# Side-chain requirements of a minibinder against a CULT domain

A pocket lined with tryptophans poses a double chemical problem: a binder must fit nonpolar atoms against flat aromatic walls while also satisfying the polar and charged groups around the rim. Such a site, on a CULT domain-containing protein from Desulfonatronovibrio, was the target of a 75-residue minibinder. All structures were predicted, and every statement about binding rests on a computed assessment of their interfaces rather than on measurement.

Target sequence: MFKTDPSSGSAAESATKNKNQEFTPEDYLICKACSTIITSESLAASINDSHRHVFVNPHGLVFEVRCFSKAMNISGLGPVTSEFSWFPGYSWQAVICAVCDTHLGWSYQSADNEVFFGFISDRLIARSKN

Starting binder: MKKMSVKEVIEEFKKMLKEYYGDEYTEEDDEFLDELEEEYKEEGRESLLYIMYLEFPGYGAPTYLKLMIRERRRQ

Structure prediction before any mutation:
């Protein structure tokens, strides 16, 4: 029971009542391992007509990937390459949480400088409202 | 079984690169991978080596490592 939280039910209810100046819907997605804010539901994007994609790598690992237009608090791991890209026309780079090094997914960049992020679904969670 | 040492991960990288690139794999690739092990151990970030080994798309791990070697050498 903390000062930041028990009034949240009423604060969340208040947030929805006075929509202009007092409250903003909370739609952040946070790193499951360390709670760092990574992206938000409002930044969800569809790539190749889908927001979600399922891929399998050579080790047999299955990744459900959700696509987003922007992200924060991430770092790239290794170089950018187009080889074996799961999204044709896009180069990729692995991205990790900048705070805890958890592998969160990949950044993708097209030749036209379109950028999106494919995050591994079960490595982000919604920020809890109460 | 699930907990490969960092040294074991590096040896798997060498094996994968030799298998994938055959005669294009050289002593310089060996040296790069040994240096990579040392760098990540010194920084306490060995988990990143596991990410590169296990979680990359396609046959991306061998190709990706080869690109890292080329970019390192251009510096």
């Amino acid at each position: 029971m903390f000062k930041t939280d028990p009034s949240s039910g009423s604060a969340a209810e208040s947030a929805t009542k006075n929509k202009n100046q007092e409250f903003t819907p909370e739609d952040y997605l946070i790193c499951k391992a360390c709670s760092t804010i990574i992206t938000s539901e409002s930044l969800a994007a569809s790539i190749n007509d889908s927001h979600r994609h399922v891929f399998v790598n050579p080790h047999g690992l299955v990744f459900e990937v959700r696509c987003f237009s922007k992200a924060m608090n991430i770092s790239g791991l290794g170089p950018v390459t187009s080889e074996f890209s799961w999204f044709p026309g896009y180069s990729w780079q692995a991205v990790i949480c900048a705070v805890c090094d958890t592998h969160l997914g990949w950044s993708y960049q097209s030749a036209d400088n379109e950028v999106f992020f494919g995050f591994i679904s079960d490595r982000l969670i919604a920020r809890s409202k109460n | 079984m699930k907990k490969m040492s960092v040294k074991e991960v590096i040896e798997e990288f060498k094996k994968m690169l030799k298998e994938y690139y055959g005669d294009e794999y050289t002593e310089e690739d060996d040296e790069f991978l040994d240096e990579l092990e040392e760098e990540y151990k010194e920084e306490g970030r060995e988990s990143l080596l596991y990410i590169m080994y296990l979680e990359f798309p396609g046959y991306g791990a061998p190709t990706y490592l080869k690109l890292m070697i080329r970019e390192r050498r251009r510096q």

Each mutant was made from and compared with the reference, meaning the best design up to that point. Residues belong to the binder unless assigned to the target.

## 1. L48I/Y64E/L67Q

L48, in helix 3, lay against target L77, I96 and D101. In helix 4, L67 touched target T81, while Y64 hydrogen-bonded to the backbone of target L77 and P79 and covered the target's L77 to P79 stretch, T81 and W92. Predicted affinity decreased sharply, and the starting design remained the reference. The mutant could not be placed reliably. A carboxylate on a largely nonpolar surface may have been costly, but no mutation was tested separately.

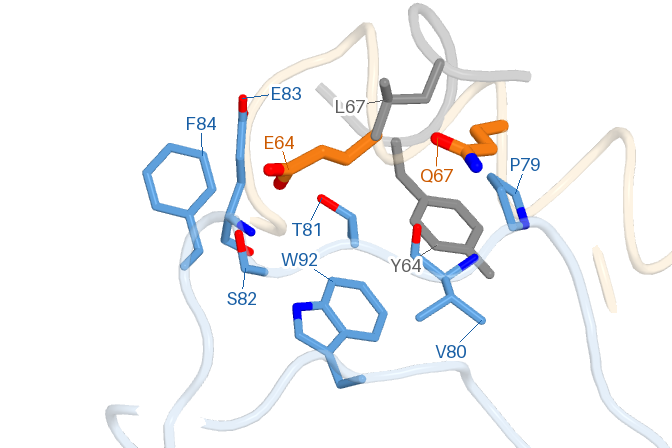
Y64E and L67Q, overlaid on the earlier pose near target P79, T81 and W92, with old side chains in gray, new ones in orange and target residues in blue. Throughout, dashed lines are the polar contacts of just the one model drawn; a bond that most other predictions lack is treated as absent in the text.

## 2. E55A

E55, in the loop after helix 3, formed a salt bridge with target R123, hydrogen-bonded to target H103 and rested on target F63. Computed binding went down, and the mutation was dropped. A55 made only a backbone hydrogen bond to target W106. Although M1 and L54 gained contact with target L61, F56 lost its interactions with target N57 and A94, and P57 lost target W106. The glutamate probably both supplied polar bonds and helped position the loop.

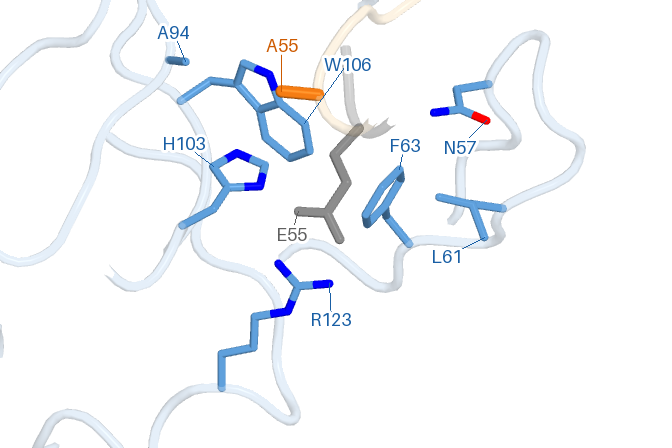
E55A with target F63, H103, W106 and R123.

## 3. E71D

E71, late in helix 4, only grazed target P79. Shortening it left predicted affinity essentially unchanged, and the reference was kept. D71 had no persistent partner, suggesting that the original contact contributed little.

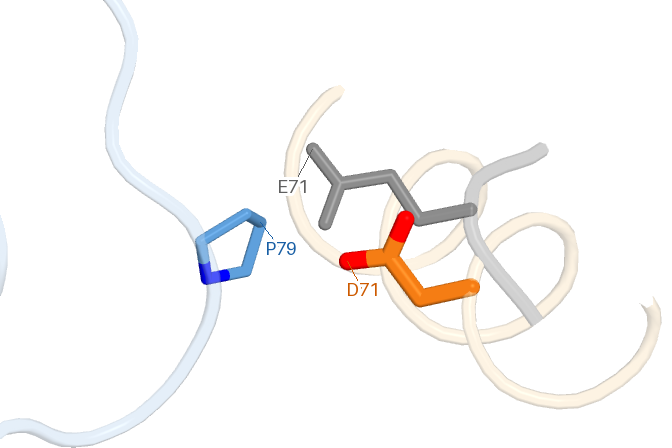
E71D beside target P79.

## 4. R45E/I51L/E55K

R45 paired with target D101, I51 lay against target L77 and H103, and E55 engaged target F63, H103 and R123. The combination was predicted to weaken binding greatly and was discarded. No dependable binding geometry emerged. Both charge reversals would confront a former salt-bridge partner with its own charge, so repulsion is a likely cause, although their effects cannot be separated from each other or from I51L.

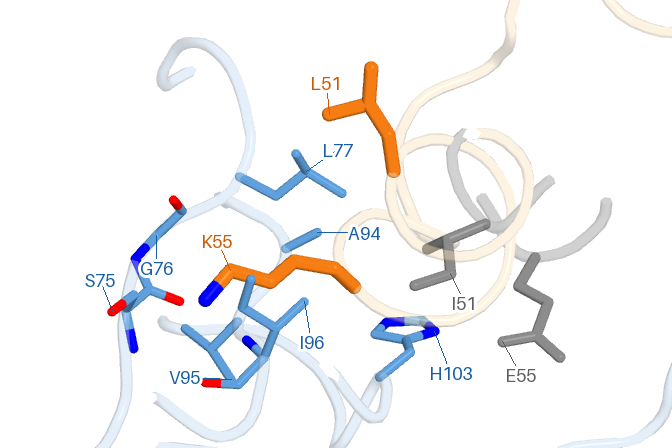
E55K and I51L, overlaid on the earlier pose near target L77, I96 and H103.

## 5. L54F

L54, at the end of helix 3, contributed a backbone hydrogen bond to target N57. With phenylalanine there, the modelled interface improved, and this mutant became the reference. F54 preserved the bond and added side-chain contact with target H59. An aromatic ring offers a broad surface to a histidine, which plausibly explains the gain.

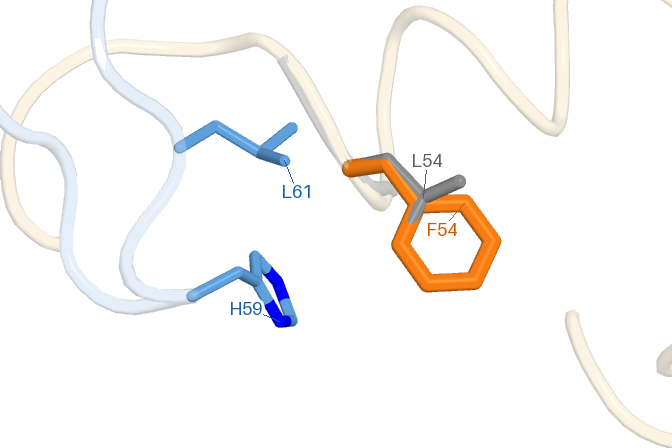
L54F with target H59 and L61.

## 6. Y59N/G60A/L67M

Loop residue Y59 rested on target P58 and F84, G60 brushed target F84 and W92, and L67 touched target P79 in this reference. Predicted affinity increased, and all three mutations were carried forward. A60 settled against target W92, whereas N59 only skimmed target F84 and M67 had no stable contact. T63 lost its packing with target E83, and Y64 lost target W92 and its bond to the target L77 backbone. The alanine methyl may have filled space beside the tryptophan and steadied the start of helix 4, but it was not isolated, and the mostly diminished contacts do not readily explain the gain.

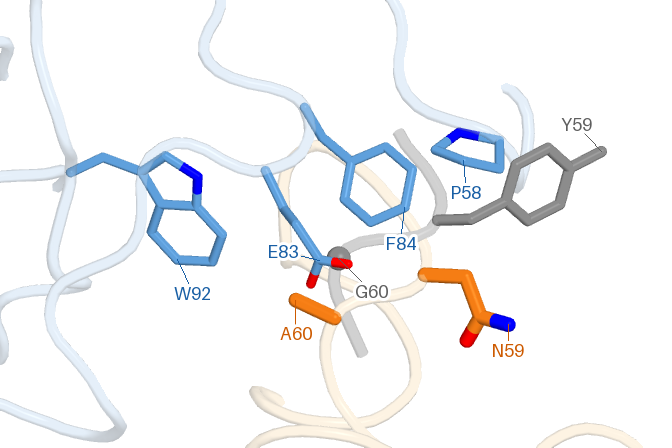
G60A and Y59N with target P58, E83, F84 and W92.

## 7. E43Q

E43, in helix 2, had no lasting contact with the target. Computed binding held level when its charge was removed, and the reference stood. Q43 likewise stayed clear of the interface, presumably leaving the charge little to act on.

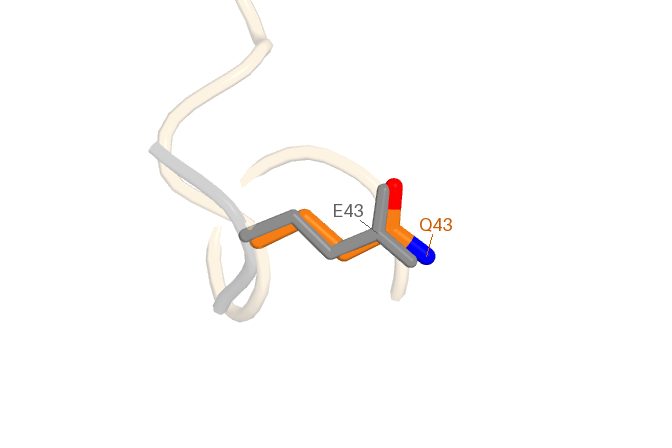
E43Q, with no target residue close enough to draw.

## 8. Y53F

Y53 leaned on target H59 and hydrogen-bonded to it through the binder backbone. The modelled interface was about as good as before, and the mutation was not adopted. F53 retained both interactions, implying that the tyrosine hydroxyl was dispensable.

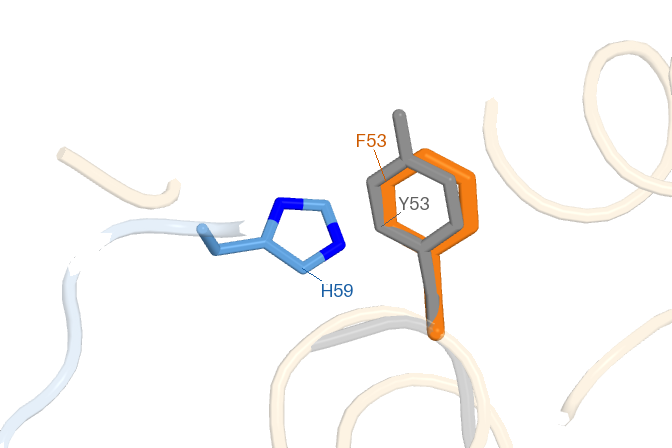
Y53F beside target H59.

## 9. F54M/F56Y/P57R

F54 and F56 both made backbone hydrogen bonds to target N57. The F54 ring met target H59, the F56 ring met target W92 and A94, and P57 nestled among target W86, W92 and W106. The modelled interface deteriorated severely, so the reference was retained.

The binder shifted, with R57 leaving the tryptophans for target H59 and F84, and Y56 hydrogen-bonding to the target backbone at L77, P79 and A94. M54 still touched target H59, but the bonds to target N57 vanished, Y53 lost target H59 and E55 lost target F63. The new hydrogen bonds apparently could not compensate for a displaced loop. A long, charged arginine in place of proline is a plausible, though unisolated, cause.

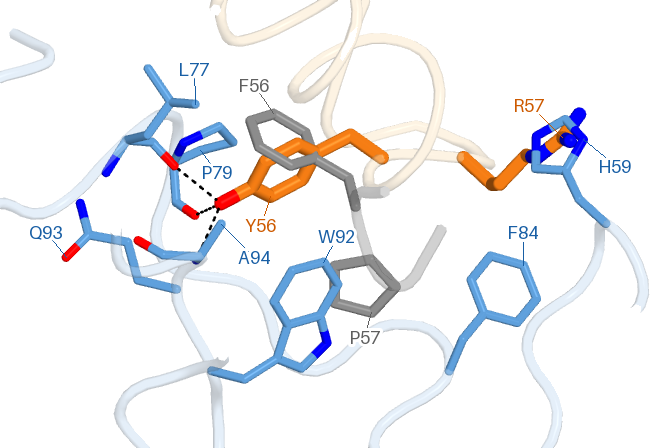
F56Y and P57R near target H59, F84, W92 and A94, with the old binder overlaid on the new pose.

## 10. Y64V/E71Q

By this stage Y64 lay only against target G78 and P79, and E71 had no regular partner. The pair was predicted to boost binding and became the reference. V64 kept contact with target P79, which Q71 touched lightly. Elsewhere, P57 gained a backbone hydrogen bond to target W86, N59 closed onto target F84 and T63 regained target E83. The smaller valine may have let the helix and loop seat more closely, though a contribution from E71Q cannot be excluded.

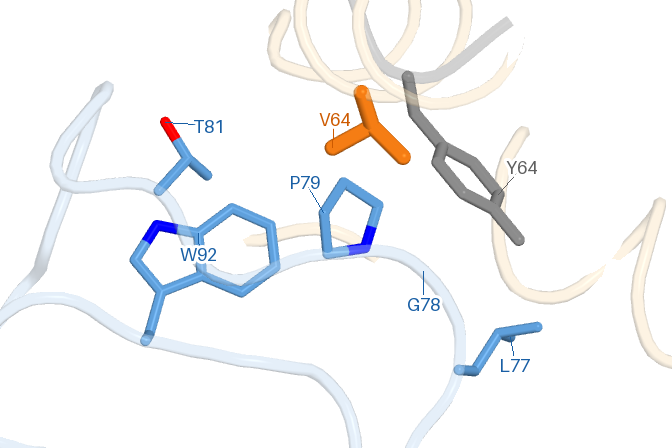
Y64V with target G78, P79, T81 and W92.

## 11. Y53I/E55Q/F56L

The Y53 ring contacted target H59, E55 engaged target F63, H103 and R123, and F56 rested on target W92. Computed binding fell steeply, and the mutations were rejected. I53 kept only its backbone bond to target H59, and Q55 only a hydrogen bond to target R123, while L56 still reached target N57 and W92. P57 lost its bond to target W86 and touched target F84, which A60 released, and M67 picked up target T81. Loss of the glutamate's interactions probably contributed, as with E55A, but the removal of two aromatic rings may also have mattered.

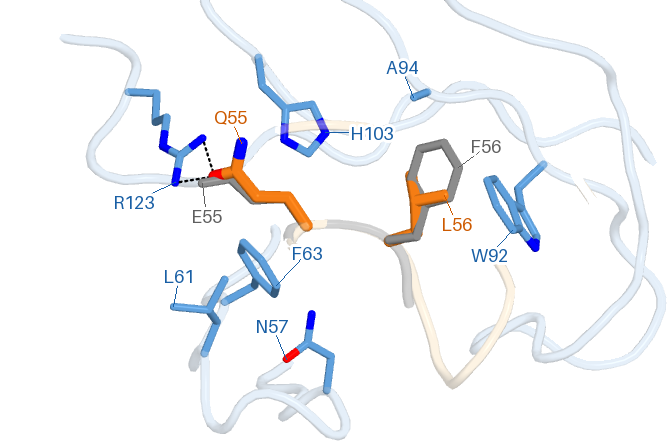
E55Q and F56L with target N57, F63, W92, H103 and R123.

## 12. I51R

I51 sat against target L77 and H103. This single mutation was predicted to diminish binding greatly and was not kept. R51 still touched target H103, but it lost target L77 and brought its positive charge near target R123. The bond from P57 to target W86 also disappeared. Lost hydrophobic contact and charge repulsion likely acted together.

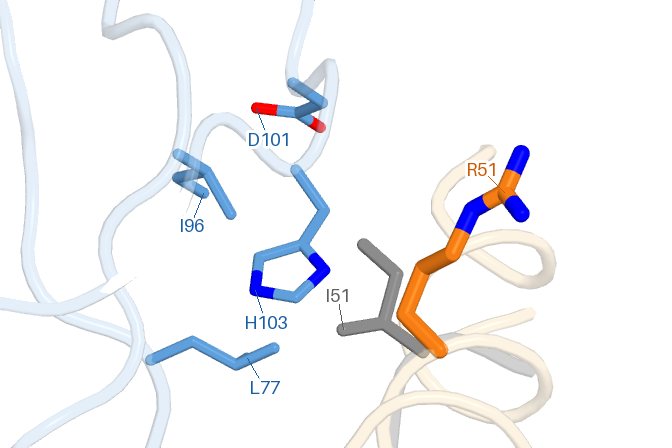
I51R with target L77, I96, D101 and H103.

## 13. I51L/G58F

I51 contacted target L77 and H103, while G58, in the loop, made only glancing contact with target P58 and F84. There was a large decrease in predicted affinity, and the reference stayed in place. L51 kept the same partners, F58 lay on target F84 and W86, and V64 and M67 gained target W92 and T81, respectively. Despite this added packing, P57 lost its hydrogen bond to target W86. Glycine may permit a loop shape that phenylalanine disfavors, although altered branching at position 51 could also have been responsible.

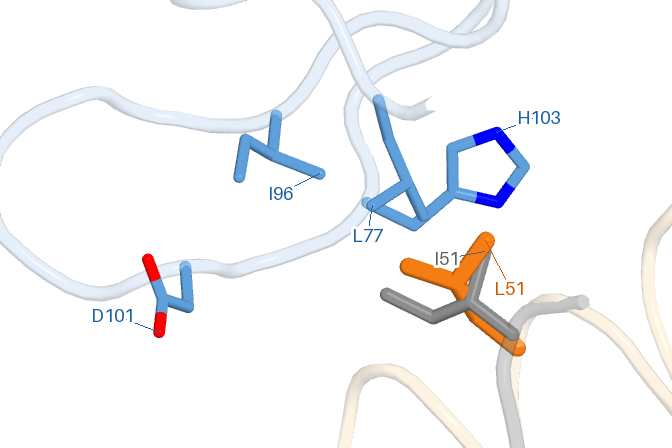
I51L with target L77, I96, D101 and H103.

## 14. K2Y/K41I

Neither K2, near the amino terminus, nor K41, in helix 2, consistently touched the target. Predicted affinity scarcely moved, and the lysines were retained. Y2 and I41 found no partners either, so their hydrophobic surface apparently went unused.

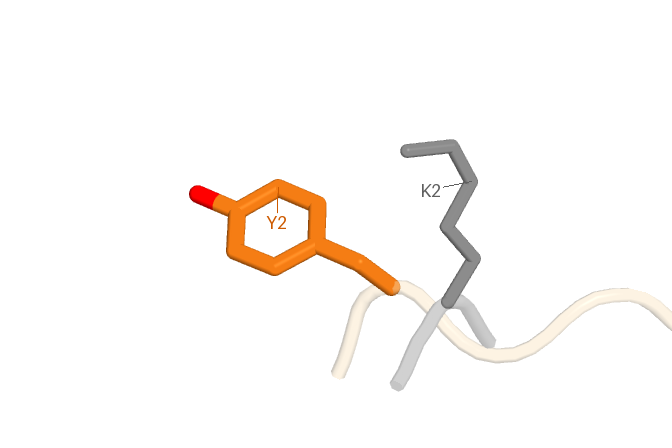
K2Y, with the old binder overlaid on the new pose and no target residue near enough to draw.

## 15. P57V

P57 occupied the pocket formed by target W86, W92 and W106, with its backbone hydrogen-bonded to the first of these. Computed binding went down drastically, and proline was kept. The mutant had no trustworthy placement on the target. Because valine is also small and nonpolar, hydrophobicity alone seems insufficient here. The proline ring probably both matches the aromatic walls and fixes the loop backbone.

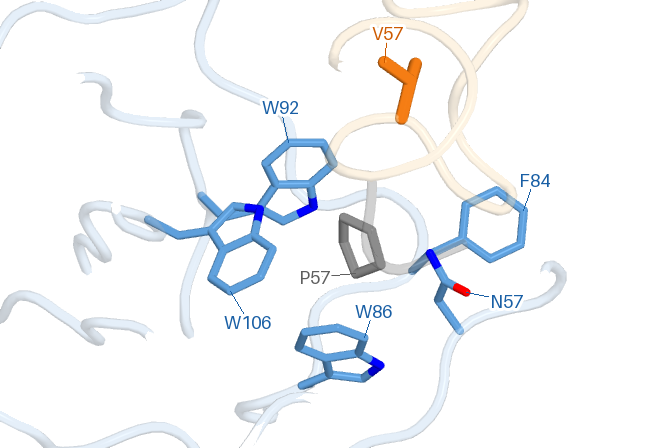
P57V, overlaid on the earlier pose among target W86, W92 and W106.

## 16. I51Y/F54L/P57Y

I51 met target L77 and H103, F54 engaged target N57 and H59, and P57 filled the target's tryptophan pocket. These mutations were predicted to weaken binding substantially and were discarded. The predicted arrangement was too uncertain to assign contacts. Removing proline may have sufficed, given P57V, but the mutant also reversed the favorable L54F and added bulk at position 51.

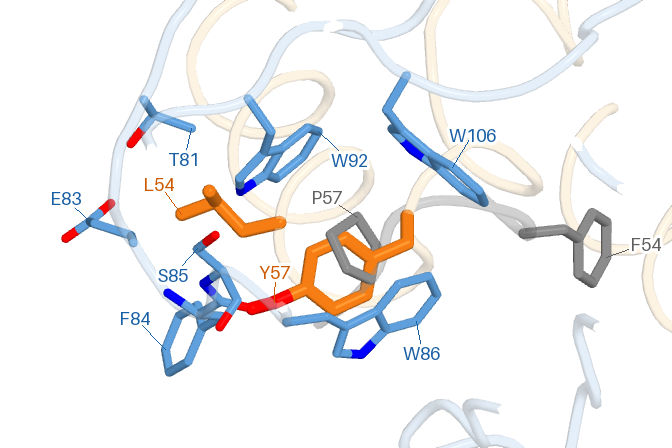
P57Y and F54L with target F84, W86, W92 and W106.

## 17. E42R

E42, in helix 2, made no sustained contact with the target. Reversing its charge had no appreciable effect on computed binding, and the reference was unchanged. R42 was equally unengaged, suggesting that charge mattered little on this part of the binder.

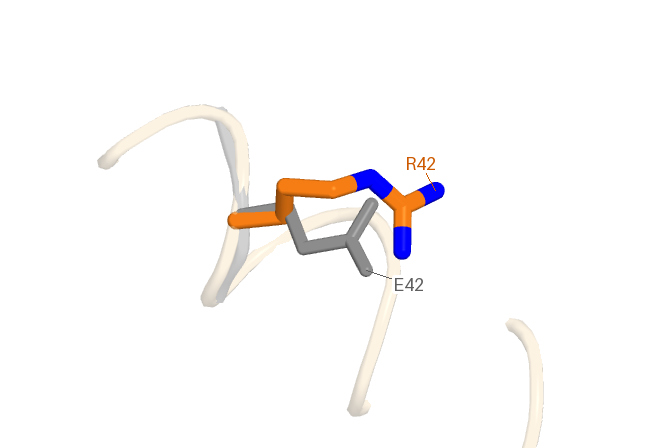
E42R, with no target residue within drawing range.

## The final design and what the predictions favor

The best design was mutant 10, which carried L54F/Y59N/G60A/Y64V/L67M/E71Q relative to the start. Its predicted affinity was far higher than that of the starting binder, and its interface was modelled with confidence.

Final binder: MKKMSVKEVIEEFKKMLKEYYGDEYTEEDDEFLDELEEEYKEEGRESLLYIMYFEFPGNAAPTVLKMMIRQRRRQ

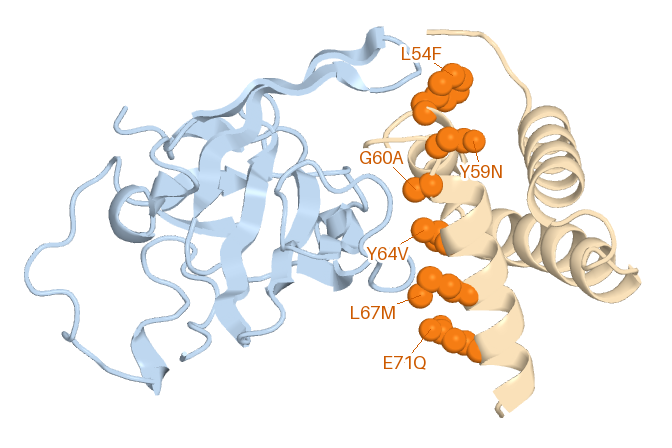
The final complex, with the target in pale blue, the binder in pale orange and side chains that differ from the start as orange spheres.

The predictions favor an interface centered on the loop between helices 3 and 4. They call for proline at position 57, among target W86, W92 and W106, and glutamate at 55, facing target H103 and R123. Around these, F56 lies on target W92, aromatic rings at 53 and 54 meet target H59, and backbone hydrogen bonds tie the segment to target N57 and H59.

Along helix 3, the favored design covers target L77 with nonpolar L48, I51 and M52 and pairs R45 with target D101, although only position 51 was varied alone. Along helix 4, it places a small alanine at 60 against target F84 and W92, T63 against target E83, and V64, M67 and M68 around target P79. The gains in this helix came from combined mutations, so its individual preferences are less certain.

The predictions argue against replacing P57, removing or reversing the charge of E55, and putting a positive charge at 51. More tentatively, they disfavor bulk at 58 and acidic residues at 45 or 64. The mutations tried at positions 2, 41, 42 and 43 made little difference, and added contacts did not raise computed binding in mutants that lost the loop's backbone hydrogen bonds.